Shaping a nanobody against a KilA-N domain protein

The surface this nanobody covers is a largely helical patch of hydrophobic side chains edged with charged ones. It belongs to the target, a KilA-N DNA-binding domain-containing protein from unclassified Candidatus Omnitrophota.

Target sequence: MLREDKVIEKIIMKDGKLAISAKDLAGLYKVDESTVVGVIEQKENDFPADFAIKDRDGYFLTESGVAIMLSFLNSDYIAQVNIMALRIFRRIRELFSEYDNGLSAKMIELERKIDGSKDMTSKH

Starting binder: QVQLQESGGGLVQAGGSLRLSCAASGSVSLISAMTWYRQAPGKQREWVATMPTPRIKDYASSVEGRFTLSRDNAKNTVYLQMNSLKPEDTAVYYCNLYQDKQQYWGQGTQVTVSS

Here is the predicted structure of the unmutated complex.
């Protein structure tokens, strides 16, 4: 049974984007890493180059790369993994949006403008 | 409802290490921002480091390379390993949890780095 915590553990930040390594995604799909890498590298597939990031550690699929993987790998199990992974990507993006939309930045801005105040009680 | 308790602060010589803990009681999501802030006397509170998932971490430039976040999900505890401490790191360190559009703050733990 696929568990959310096992998927959450695999999602990282790569070059400022949420991503999952081809190795980890293959593990979740229960296929060889070469299957996932093959989708990215095979020219007939026309996999968008910016949907994956390559470095010395291998390939990392962005959220968009994960989203289109079902067009190339057709399995009920892989579809189930993808649904969970994409929901988790969305939840993390929503958290970043709420956090980035000024929770930390607004707090820093307000503190810079409040002379002498050290009281944190207004932030329950 | 979540309550946060920081621990692990103390007095240490420059170049030393401390490990801060932020223990949460209550229901904590694996997708929640656990953040350390610090405030030195007479200064504004500054963001130090944040951990929105067990694998995603970000640090202020002043501490990157010296401080390391980690999380023990079974204990609902986030750690801040502080190495190569400098007198400039002297502050009260606060833990913050952001989840479900709510913020929770700990009471803080004092870190003092002597030269």
């Amino acid at each position: 049974m696929l568990r959310e915590d096992k998927v959450i553990e695999k999602i990282i930040m790569k070059d400022g984007k949420l991503a999952i390594s081809a190795k980890d995604l293959a593990g979740l799909y229960k296929v060889d890493e070469s299957t996932v890498v093959g989708v990215i590298e095979q020219k007939e597939n026309d996999f968008p180059a910016d949907f994956a990031i390559k470095d010395r550690d291998g390939y990392f699929l962005t959220e968009s790369g994960v989203a289109i993987m079902l067009s190339f790998l057709n399995s009920d199990y892989i579809a189930q993994v993808n649904i969970m992974a994409l929901r988790i990507f969305r939840r993390i993006r929503e958290l970043f949006s709420e956090y980035d939309n000024g929770l930390s930045a607004k707090m820093i801005e307000l503190e810079r403008k409040i002379d002498g105040s050290k009281d944190m009680t207004s932030k329950h | 409802q979540v309550q946060l308790q920081e621990s692990g602060g103390g007095l240490v010589q420059a170049g030393g290490s401390l490990r801060l803990s932020c223990a949460a009681s209550g229901s904590v999501s694996l997708i929640s921002a656990m953040t350390w802030y610090r405030q030195a006397p007479g200064k504004q509170r500054e963001w130090v480091a944040t951990m929105p998932t067990p694998r995603i971490k970000d640090y202020a430039s002043s501490v990157e390379g010296r401080f390391t976040l980690s999380r023990d999900n079974a204990k609902n505890t986030v750690y801040l390993q502080m190495n190569s401490l400098k007198p400039e790191d002297t502050a009260v360190y606060y833990c913050n949890l952001y989840q479900d559009k709510q913020q929770y703050w700990g009471q803080g733990t004092q870190v003092t780095v002597s030269s």

Every structure and binding effect described here is predicted by computation, not measured. Numbering runs sequentially along each chain and follows no antibody scheme. Substitutions are always in the binder, whose binding loops are CDR1, CDR2 and CDR3. Each trial builds on the running best, initially the starting binder, and only improvements are carried forward.

(1) Is Asp58→Glu/Tyr98→Lys favourable, given that Asp58 in CDR2 has no steady contact, while Tyr98 in CDR3 lies against target Leu95 and hydrogen-bonds to target Glu98? It is predicted to be neutral. The binder shifts, both new side chains only graze the target, and binder Glu64 gains a salt bridge to target Lys106, perhaps offsetting the lost tyrosine contacts.

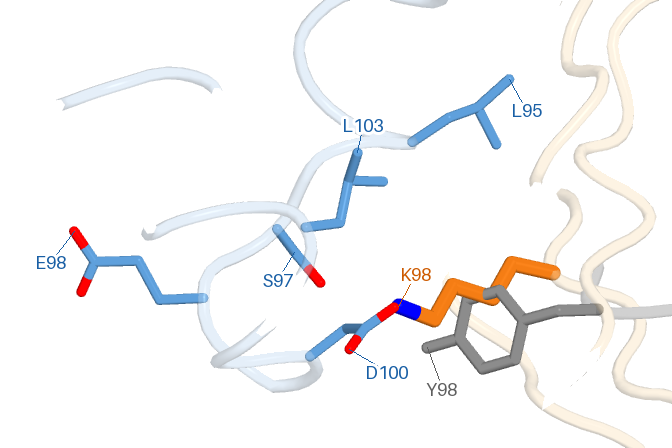
Tyr98→Lys near target Leu95, Glu98 and Asp100, with the old side chain gray, the new one orange and target residues blue. In every panel, a dashed line is a polar contact in that particular model; the description keeps to bonds found in a majority of the models.

(2) Does the binder do better with Leu30→Ile/Ser32→His/Ile56→Val/Lys101→Gly? In CDR1, Leu30 meets target Asp5 and Ile8, and Ser32 grazes target Leu95. Ile56 in CDR2 rests on target Ile12 and Met13, and Lys101 in CDR3 pairs with target Glu98. No, predicted binding is far worse. No reliable pose emerges, so contacts cannot identify the cause.

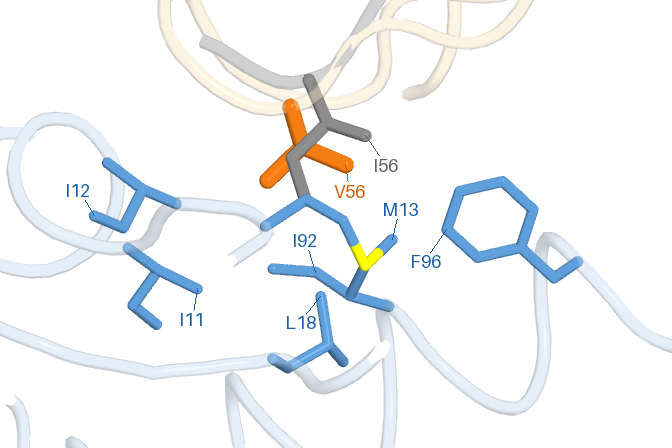
Ile56→Val beside target Ile12, Met13 and Phe96.

(3) How does Ser29→Pro/Ser32→His/Thr53→Asn/Tyr98→Pro alter the interaction? The serines brush target Arg91 and Leu95 respectively, Thr53 in CDR2 meets target Ile92, and Tyr98 engages target Leu95 and Glu98. The modelled interaction is greatly diminished, with no dependable pose. Prolines restrict the backbone and may distort the loops, though neither is tested alone.

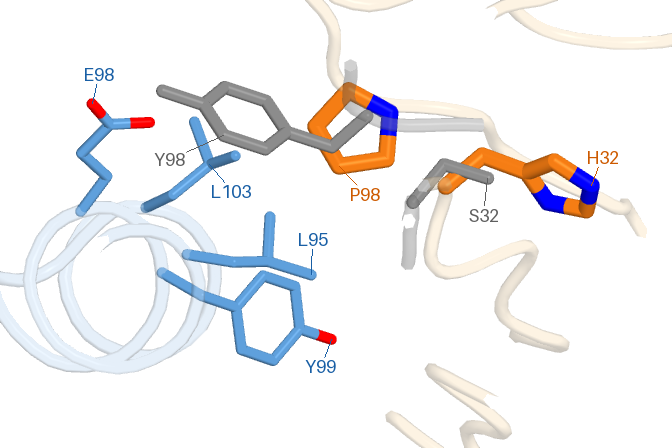
Tyr98→Pro and Ser32→His, laid onto the earlier pose, near target Leu95 and Glu98.

(4) Is Leu30→Arg/Tyr98→Lys an improvement over the running best, where Leu30 touches target Asp5 and Ile8, and Tyr98 touches target Leu95 and Glu98? No, it is a predicted step backward. Two packing residues become flexible and positively charged, but the binder's placement is too uncertain to show which matters.

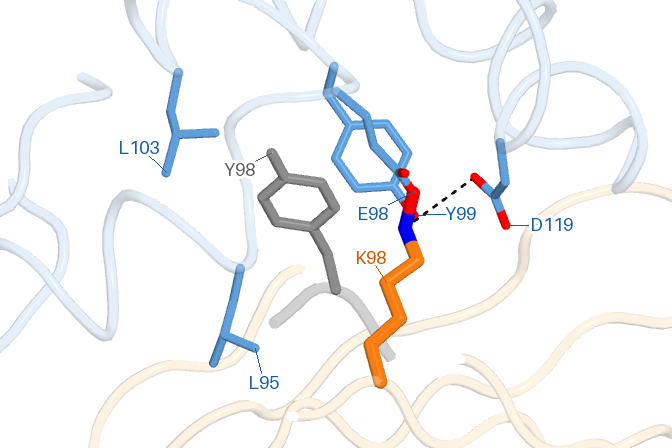
Tyr98→Lys near target Leu95, Glu98 and Tyr99.

(5) Does Ile31→Leu/Ser32→Arg/Tyr98→Lys/Gln103→His affect binding? Ile31 in CDR1 nestles among target Ile8, Arg91, Ile92 and Leu95. Ser32 grazes that leucine, Tyr98 engages it and target Glu98, and Gln103 in CDR3 has no steady partner. It seems to: computed binding weakens. Without a trustworthy pose, disturbed packing around target Leu95 is only a guess.

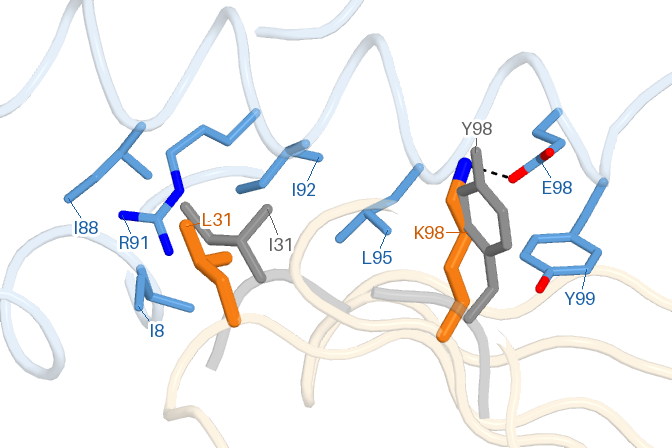
Ile31→Leu and Tyr98→Lys with target Ile8, Ile92, Leu95 and Glu98.

(6) Is Leu30→Arg/Ile56→Leu a gain or a loss, with Leu30 against target Asp5 and Ile8, and Ile56 against target Ile12 and Met13? It is a large predicted loss. One substitution adds charge and the other moves a side-chain branch, but no settled pose explains the drop.

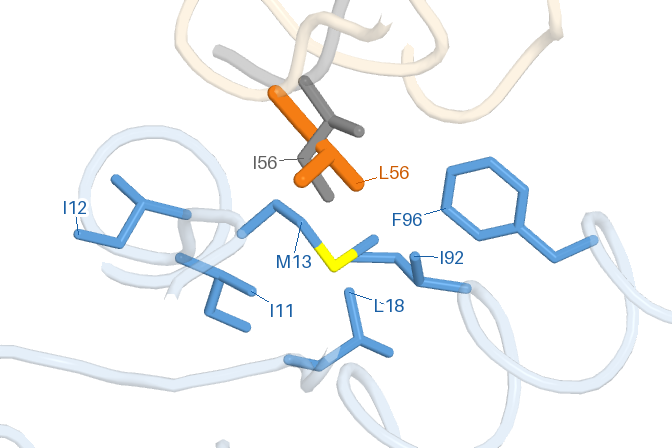
Ile56→Leu beside target Ile12, Met13 and Phe96.

(7) Would Ile31→Leu/Ser32→Arg/Met34→Arg/Tyr98→Lys be favourable? Ile31 sits on the target's hydrophobic patch, Ser32 skims target Leu95, Met34 in CDR1 has no steady contact, and Tyr98 engages target Leu95 and Glu98. No, the prediction is strongly unfavourable. The binder cannot be placed reliably, and three added positive charges may be too much for these loops.

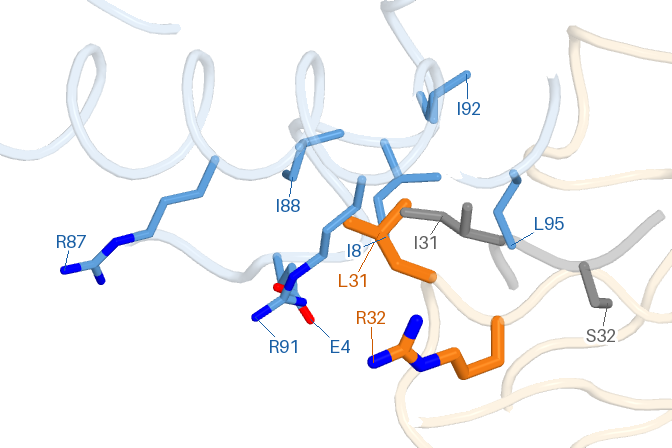
Ile31→Leu and Ser32→Arg near target Ile8, Arg91 and Leu95.

(8) Is binding better with Ser32→Asn/Thr53→Leu, where Ser32 brushes target Leu95 and Thr53 leans on target Ile92? No, it is predicted to be about the same. In a shifted pose, Asn32 remains peripheral and Leu53 reaches target Ile11 as well as Ile92. Extra hydrophobic contact apparently does not guarantee a gain.

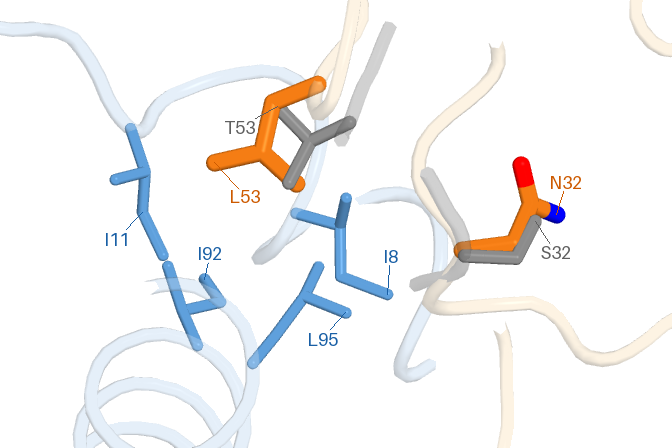
Thr53→Leu and Ser32→Asn with target Ile11, Ile92 and Leu95.

(9) What does Ile31→Leu/Thr35→Tyr do to the interaction, given that Ile31 touches target Ile8, Arg91, Ile92 and Leu95, while Thr35 in CDR1 just reaches target Tyr99? The computed interaction is sharply diminished, leaving no credible pose. Every variant with Leu31 has fared poorly, suggesting that shape matters there, although the bulky tyrosine could also be responsible.

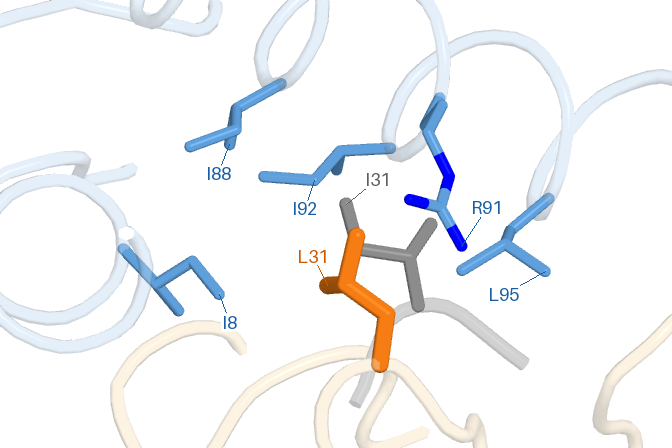
Ile31→Leu among target Ile8, Arg91, Ile92 and Leu95.

(10) Does Ile31→Val/Ser32→Gly/Pro54→Arg/Gln103→Arg improve on the running best? Ile31 occupies the hydrophobic patch, Ser32 grazes target Leu95, Pro54 in CDR2 grazes target Ile8, and Gln103 lacks a steady partner. No, it is predicted to be on par. The pose shifts, Val31 keeps only target Ile8, Gly32 stays marginal and Arg54 finds no lasting contact. Possibly in compensation, Arg103 forms a salt bridge with target Glu98, and binder Trp47 and Thr50 reach target Asn101 and Tyr99 respectively.

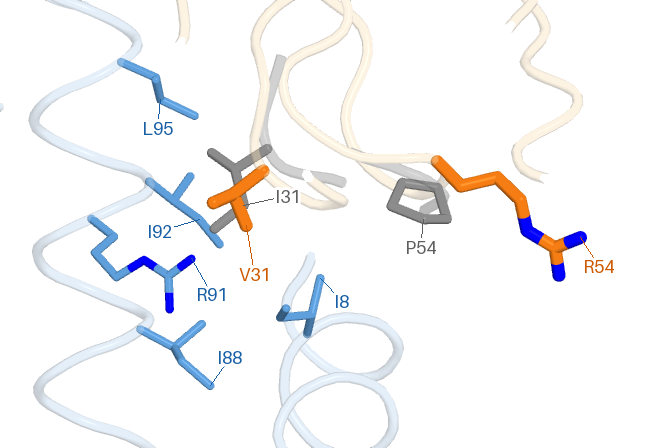
Ile31→Val and Pro54→Arg near target Ile8, Arg91 and Ile92.

(11) Does Ser32→Arg/Gln103→Asn matter for binding, when Ser32 hardly reaches target Leu95 and Gln103 has no regular contact? It seems to: predicted binding weakens. The pose becomes uncertain, and the sparse original contacts do not explain why.

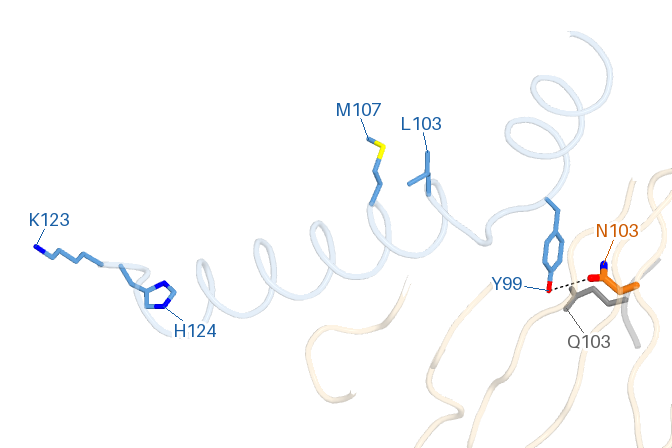
Gln103→Asn with target Tyr99, Leu103 and Met107.

(12) Would Thr35→Lys/Pro52→Ile be a gain or a loss, with Thr35 skimming target Tyr99 and Pro52 in CDR2 resting on target Phe96? It is a predicted gain and becomes the running best. Lys35 lies against target Tyr99, and Ile52 covers target Leu95 and Phe96. The binder shifts, shedding some contacts at its Ile31, Thr53 and Ile56. Isoleucine plausibly fits the hydrophobic surface more fully, though the two substitutions cannot be separated.

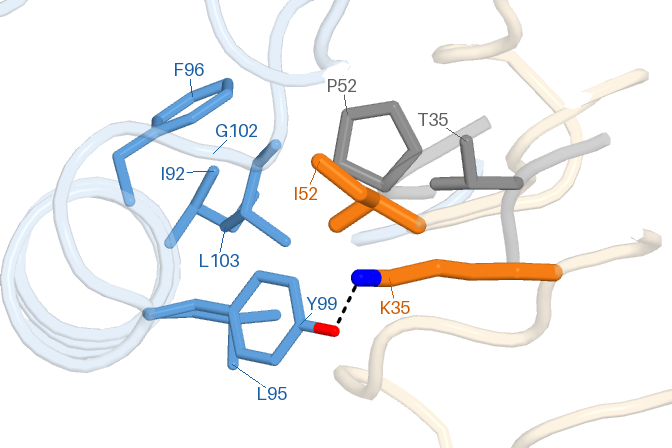
Pro52→Ile and Thr35→Lys with target Leu95, Phe96 and Tyr99.

(13) Is Thr50→Asp/Ile52→Thr/Tyr59→Leu/Tyr98→Phe a favourable change? Thr50 and Tyr59 in CDR2 lack steady contacts, Ile52 covers target Leu95 and Phe96, and Tyr98 now meets target Leu95, Glu98 and Tyr99. No, it is modelled as unfavourable. As the pose shifts, Thr52 loses target Leu95 and Phe98 loses target Tyr99, which Asp50 only brushes, while Leu59 stays unengaged. A smaller, more polar residue at position 52 may be part of the cost.

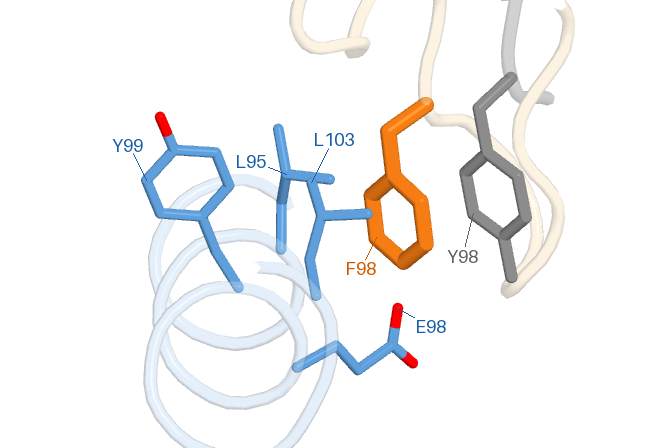
Tyr98→Phe beside target Leu95, Glu98 and Tyr99.

(14) How does Asp58→Glu/Tyr98→Lys alter the interaction now, with Asp58 still unengaged and Tyr98 against target Leu95, Glu98 and Tyr99? The predicted interaction is enhanced, and this becomes the running best. In a shifted pose, Glu58 reaches target Met13, Phe96 and Lys106, while Lys98 hydrogen-bonds to the backbone of target Glu94 and Ser97. Binder Lys35 gains a salt bridge to target Glu98, and binder Tyr37 a hydrogen bond to it. The same pair is neutral in trial 1, so its benefit appears to depend on Lys35, Ile52 or both.

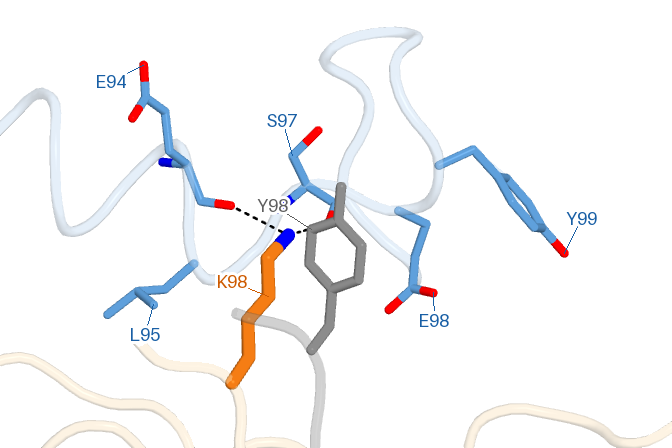
Tyr98→Lys with target Glu94, Leu95 and Ser97.

(15) Is Ile56→Met/Tyr59→Asn an improvement? Ile56 now sits among target Ile11, Ile12, Leu18, Ile92 and Phe96, and the backbone of Tyr59 hydrogen-bonds to target Lys106. No, it is a large predicted step backward. Met56 trades target Phe96 for Met13, and Asn59 loses its hold. The shifted binder also gives up the Lys35 salt bridge and Trp47's packing against target Ala105 and Lys106, so the harm probably spreads beyond the substituted sites.

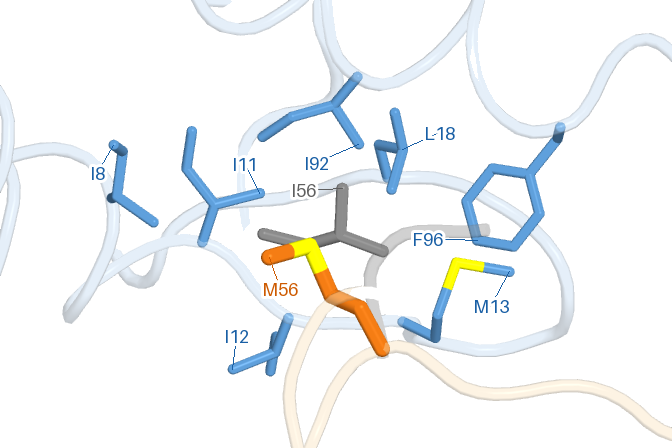
Ile56→Met among target Ile11, Ile12, Met13 and Phe96.

(16) Does Leu30→Arg/Ser32→Met/Arg55→His/Ile56→Leu affect binding? Leu30 touches target Ile8, Ser32 grazes target Leu95, and Ile56 fills the hydrophobic cluster. Arg55 in CDR2 rests on target Ile12 and hydrogen-bonds to the backbone of target Glu9 and Met13. It seems to: computed binding improves, making this the running best. Arg30 forms a salt bridge with target Asp5, despite the nearby positive charge of target Arg3. Met32 stays peripheral, His55 keeps only target Ile12, and Leu56 retains most of the cluster. The salt bridge may help, but Arg30 and Leu56 fare badly together in trial 6, so the accompanying or earlier substitutions seem to matter.

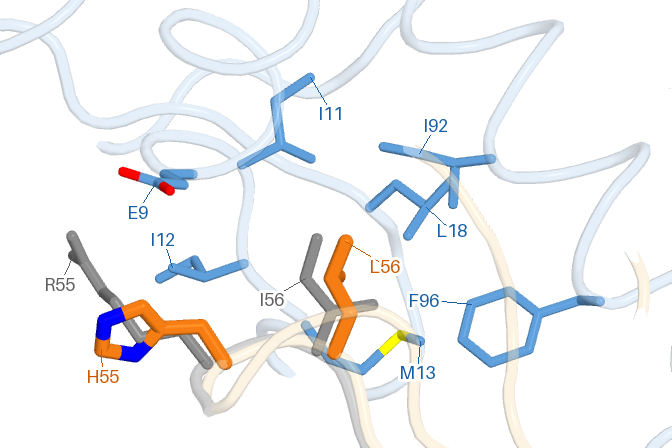
Ile56→Leu and Arg55→His near target Glu9, Ile12 and Phe96.

(17) Does the binder bind better with Met32→Gln/Gln102→Thr, where Met32 skims target Leu95 and Gln102 in CDR3 has no steady partner? No, the prediction is about the same. Gln32 also just skims that leucine and Thr102 stays unengaged, which probably explains the indifference.

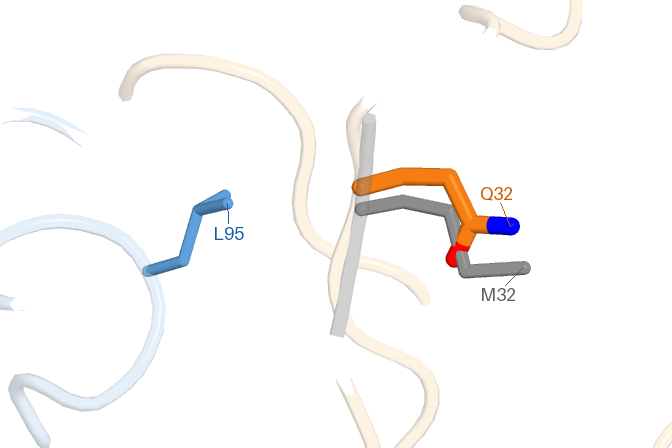
Met32→Gln beside target Leu95.

(18) How does Ile31→Tyr/Gln99→Met change the interaction, with Ile31 against target Glu4, Asp5, Ile8 and Arg91, and Gln99 in CDR3 brushing target Leu95? The modelled interaction is greatly diminished. Tyr31 hydrogen-bonds to target Glu4 and trades target Asp5 for Ile88, Met99 has no lasting contact, and binder Thr53 loses target Ile8. The ring may crowd this site, though the contacts hardly explain so large a drop.

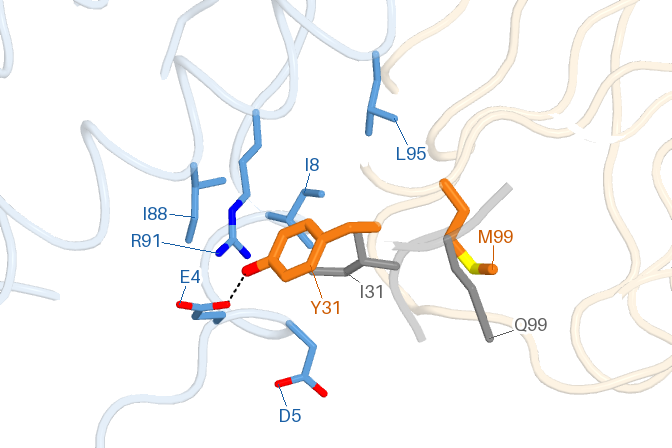
Ile31→Tyr and Gln99→Met with target Glu4, Ile8, Arg91 and Leu95.

(19) Is Ile31→Arg/His55→Gly/Leu56→Phe/Tyr59→His an improvement over the running best? Ile31 lies against target Ile8 and its charged neighbours, His55 touches target Ile12, Leu56 occupies the hydrophobic cluster, and Tyr59's backbone bonds to target Lys106. No, it is a major step backward in predicted binding. No reliable pose remains, so charge at position 31 and bulk at 56 are only suspects.

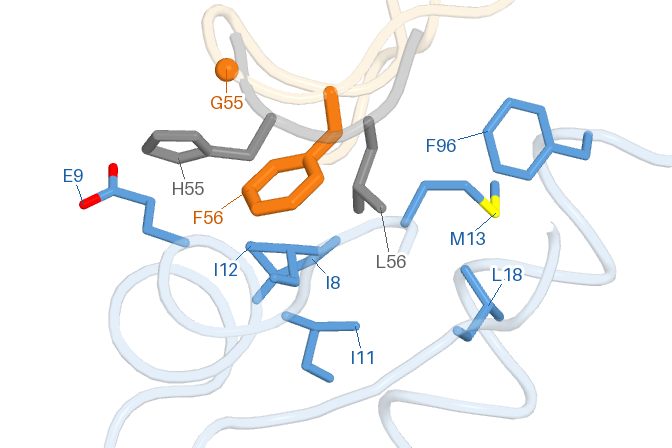
Leu56→Phe and His55→Gly, laid onto the earlier pose, near target Ile11, Ile12 and Phe96.

The best design overall comes from trial 16 and is predicted to bind far better than the start, with a confidently modelled interface. It carries Leu30→Arg/Ser32→Met/Thr35→Lys/Pro52→Ile/Arg55→His/Ile56→Leu/Asp58→Glu/Tyr98→Lys.

Final binder: QVQLQESGGGLVQAGGSLRLSCAASGSVSRIMAMKWYRQAPGKQREWVATMITPHLKEYASSVEGRFTLSRDNAKNTVYLQMNSLKPEDTAVYYCNLKQDKQQYWGQGTQVTVSS

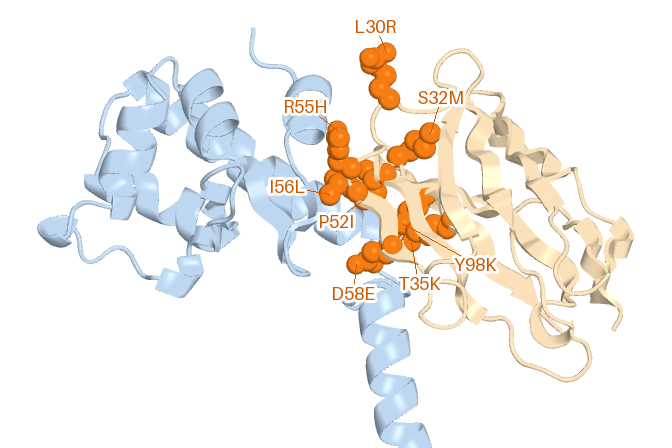
The whole final complex, with the target pale blue, the binder pale orange and side chains that differ from the start as orange spheres.

The predictions favour a centre of medium-sized, branched hydrophobic side chains. Binder Ile31 covers target Ile8, binder Ile52 covers target Ile92, Leu95 and Phe96, and leucine or isoleucine at binder position 56 fits among target Ile11, Ile12, Ile92 and Phe96.

Around that centre, they favour long polar side chains: binder Arg30 facing target Asp5, Lys35 facing target Glu98, Lys98 reaching the target backbone at Glu94 and Ser97, and Glu58 beside target Phe96 and Lys106. The binder's framework extends the interface, with Tyr37 on target Glu98, Trp47 and Glu64 on target Lys106, and Ser61 on target Glu109 and Lys113. Binder Asp100 adds a salt bridge to target Arg91.

The predictions disfavour variants with leucine, tyrosine or arginine at binder position 31, arginine at 32, threonine at 52, valine, methionine or phenylalanine at 56, new loop prolines, or a replacement for Tyr59. Each is tested only alongside other substitutions, so these are cautions. Context counts too, since a pair that is neutral or harmful in one design can be part of a predicted gain in another.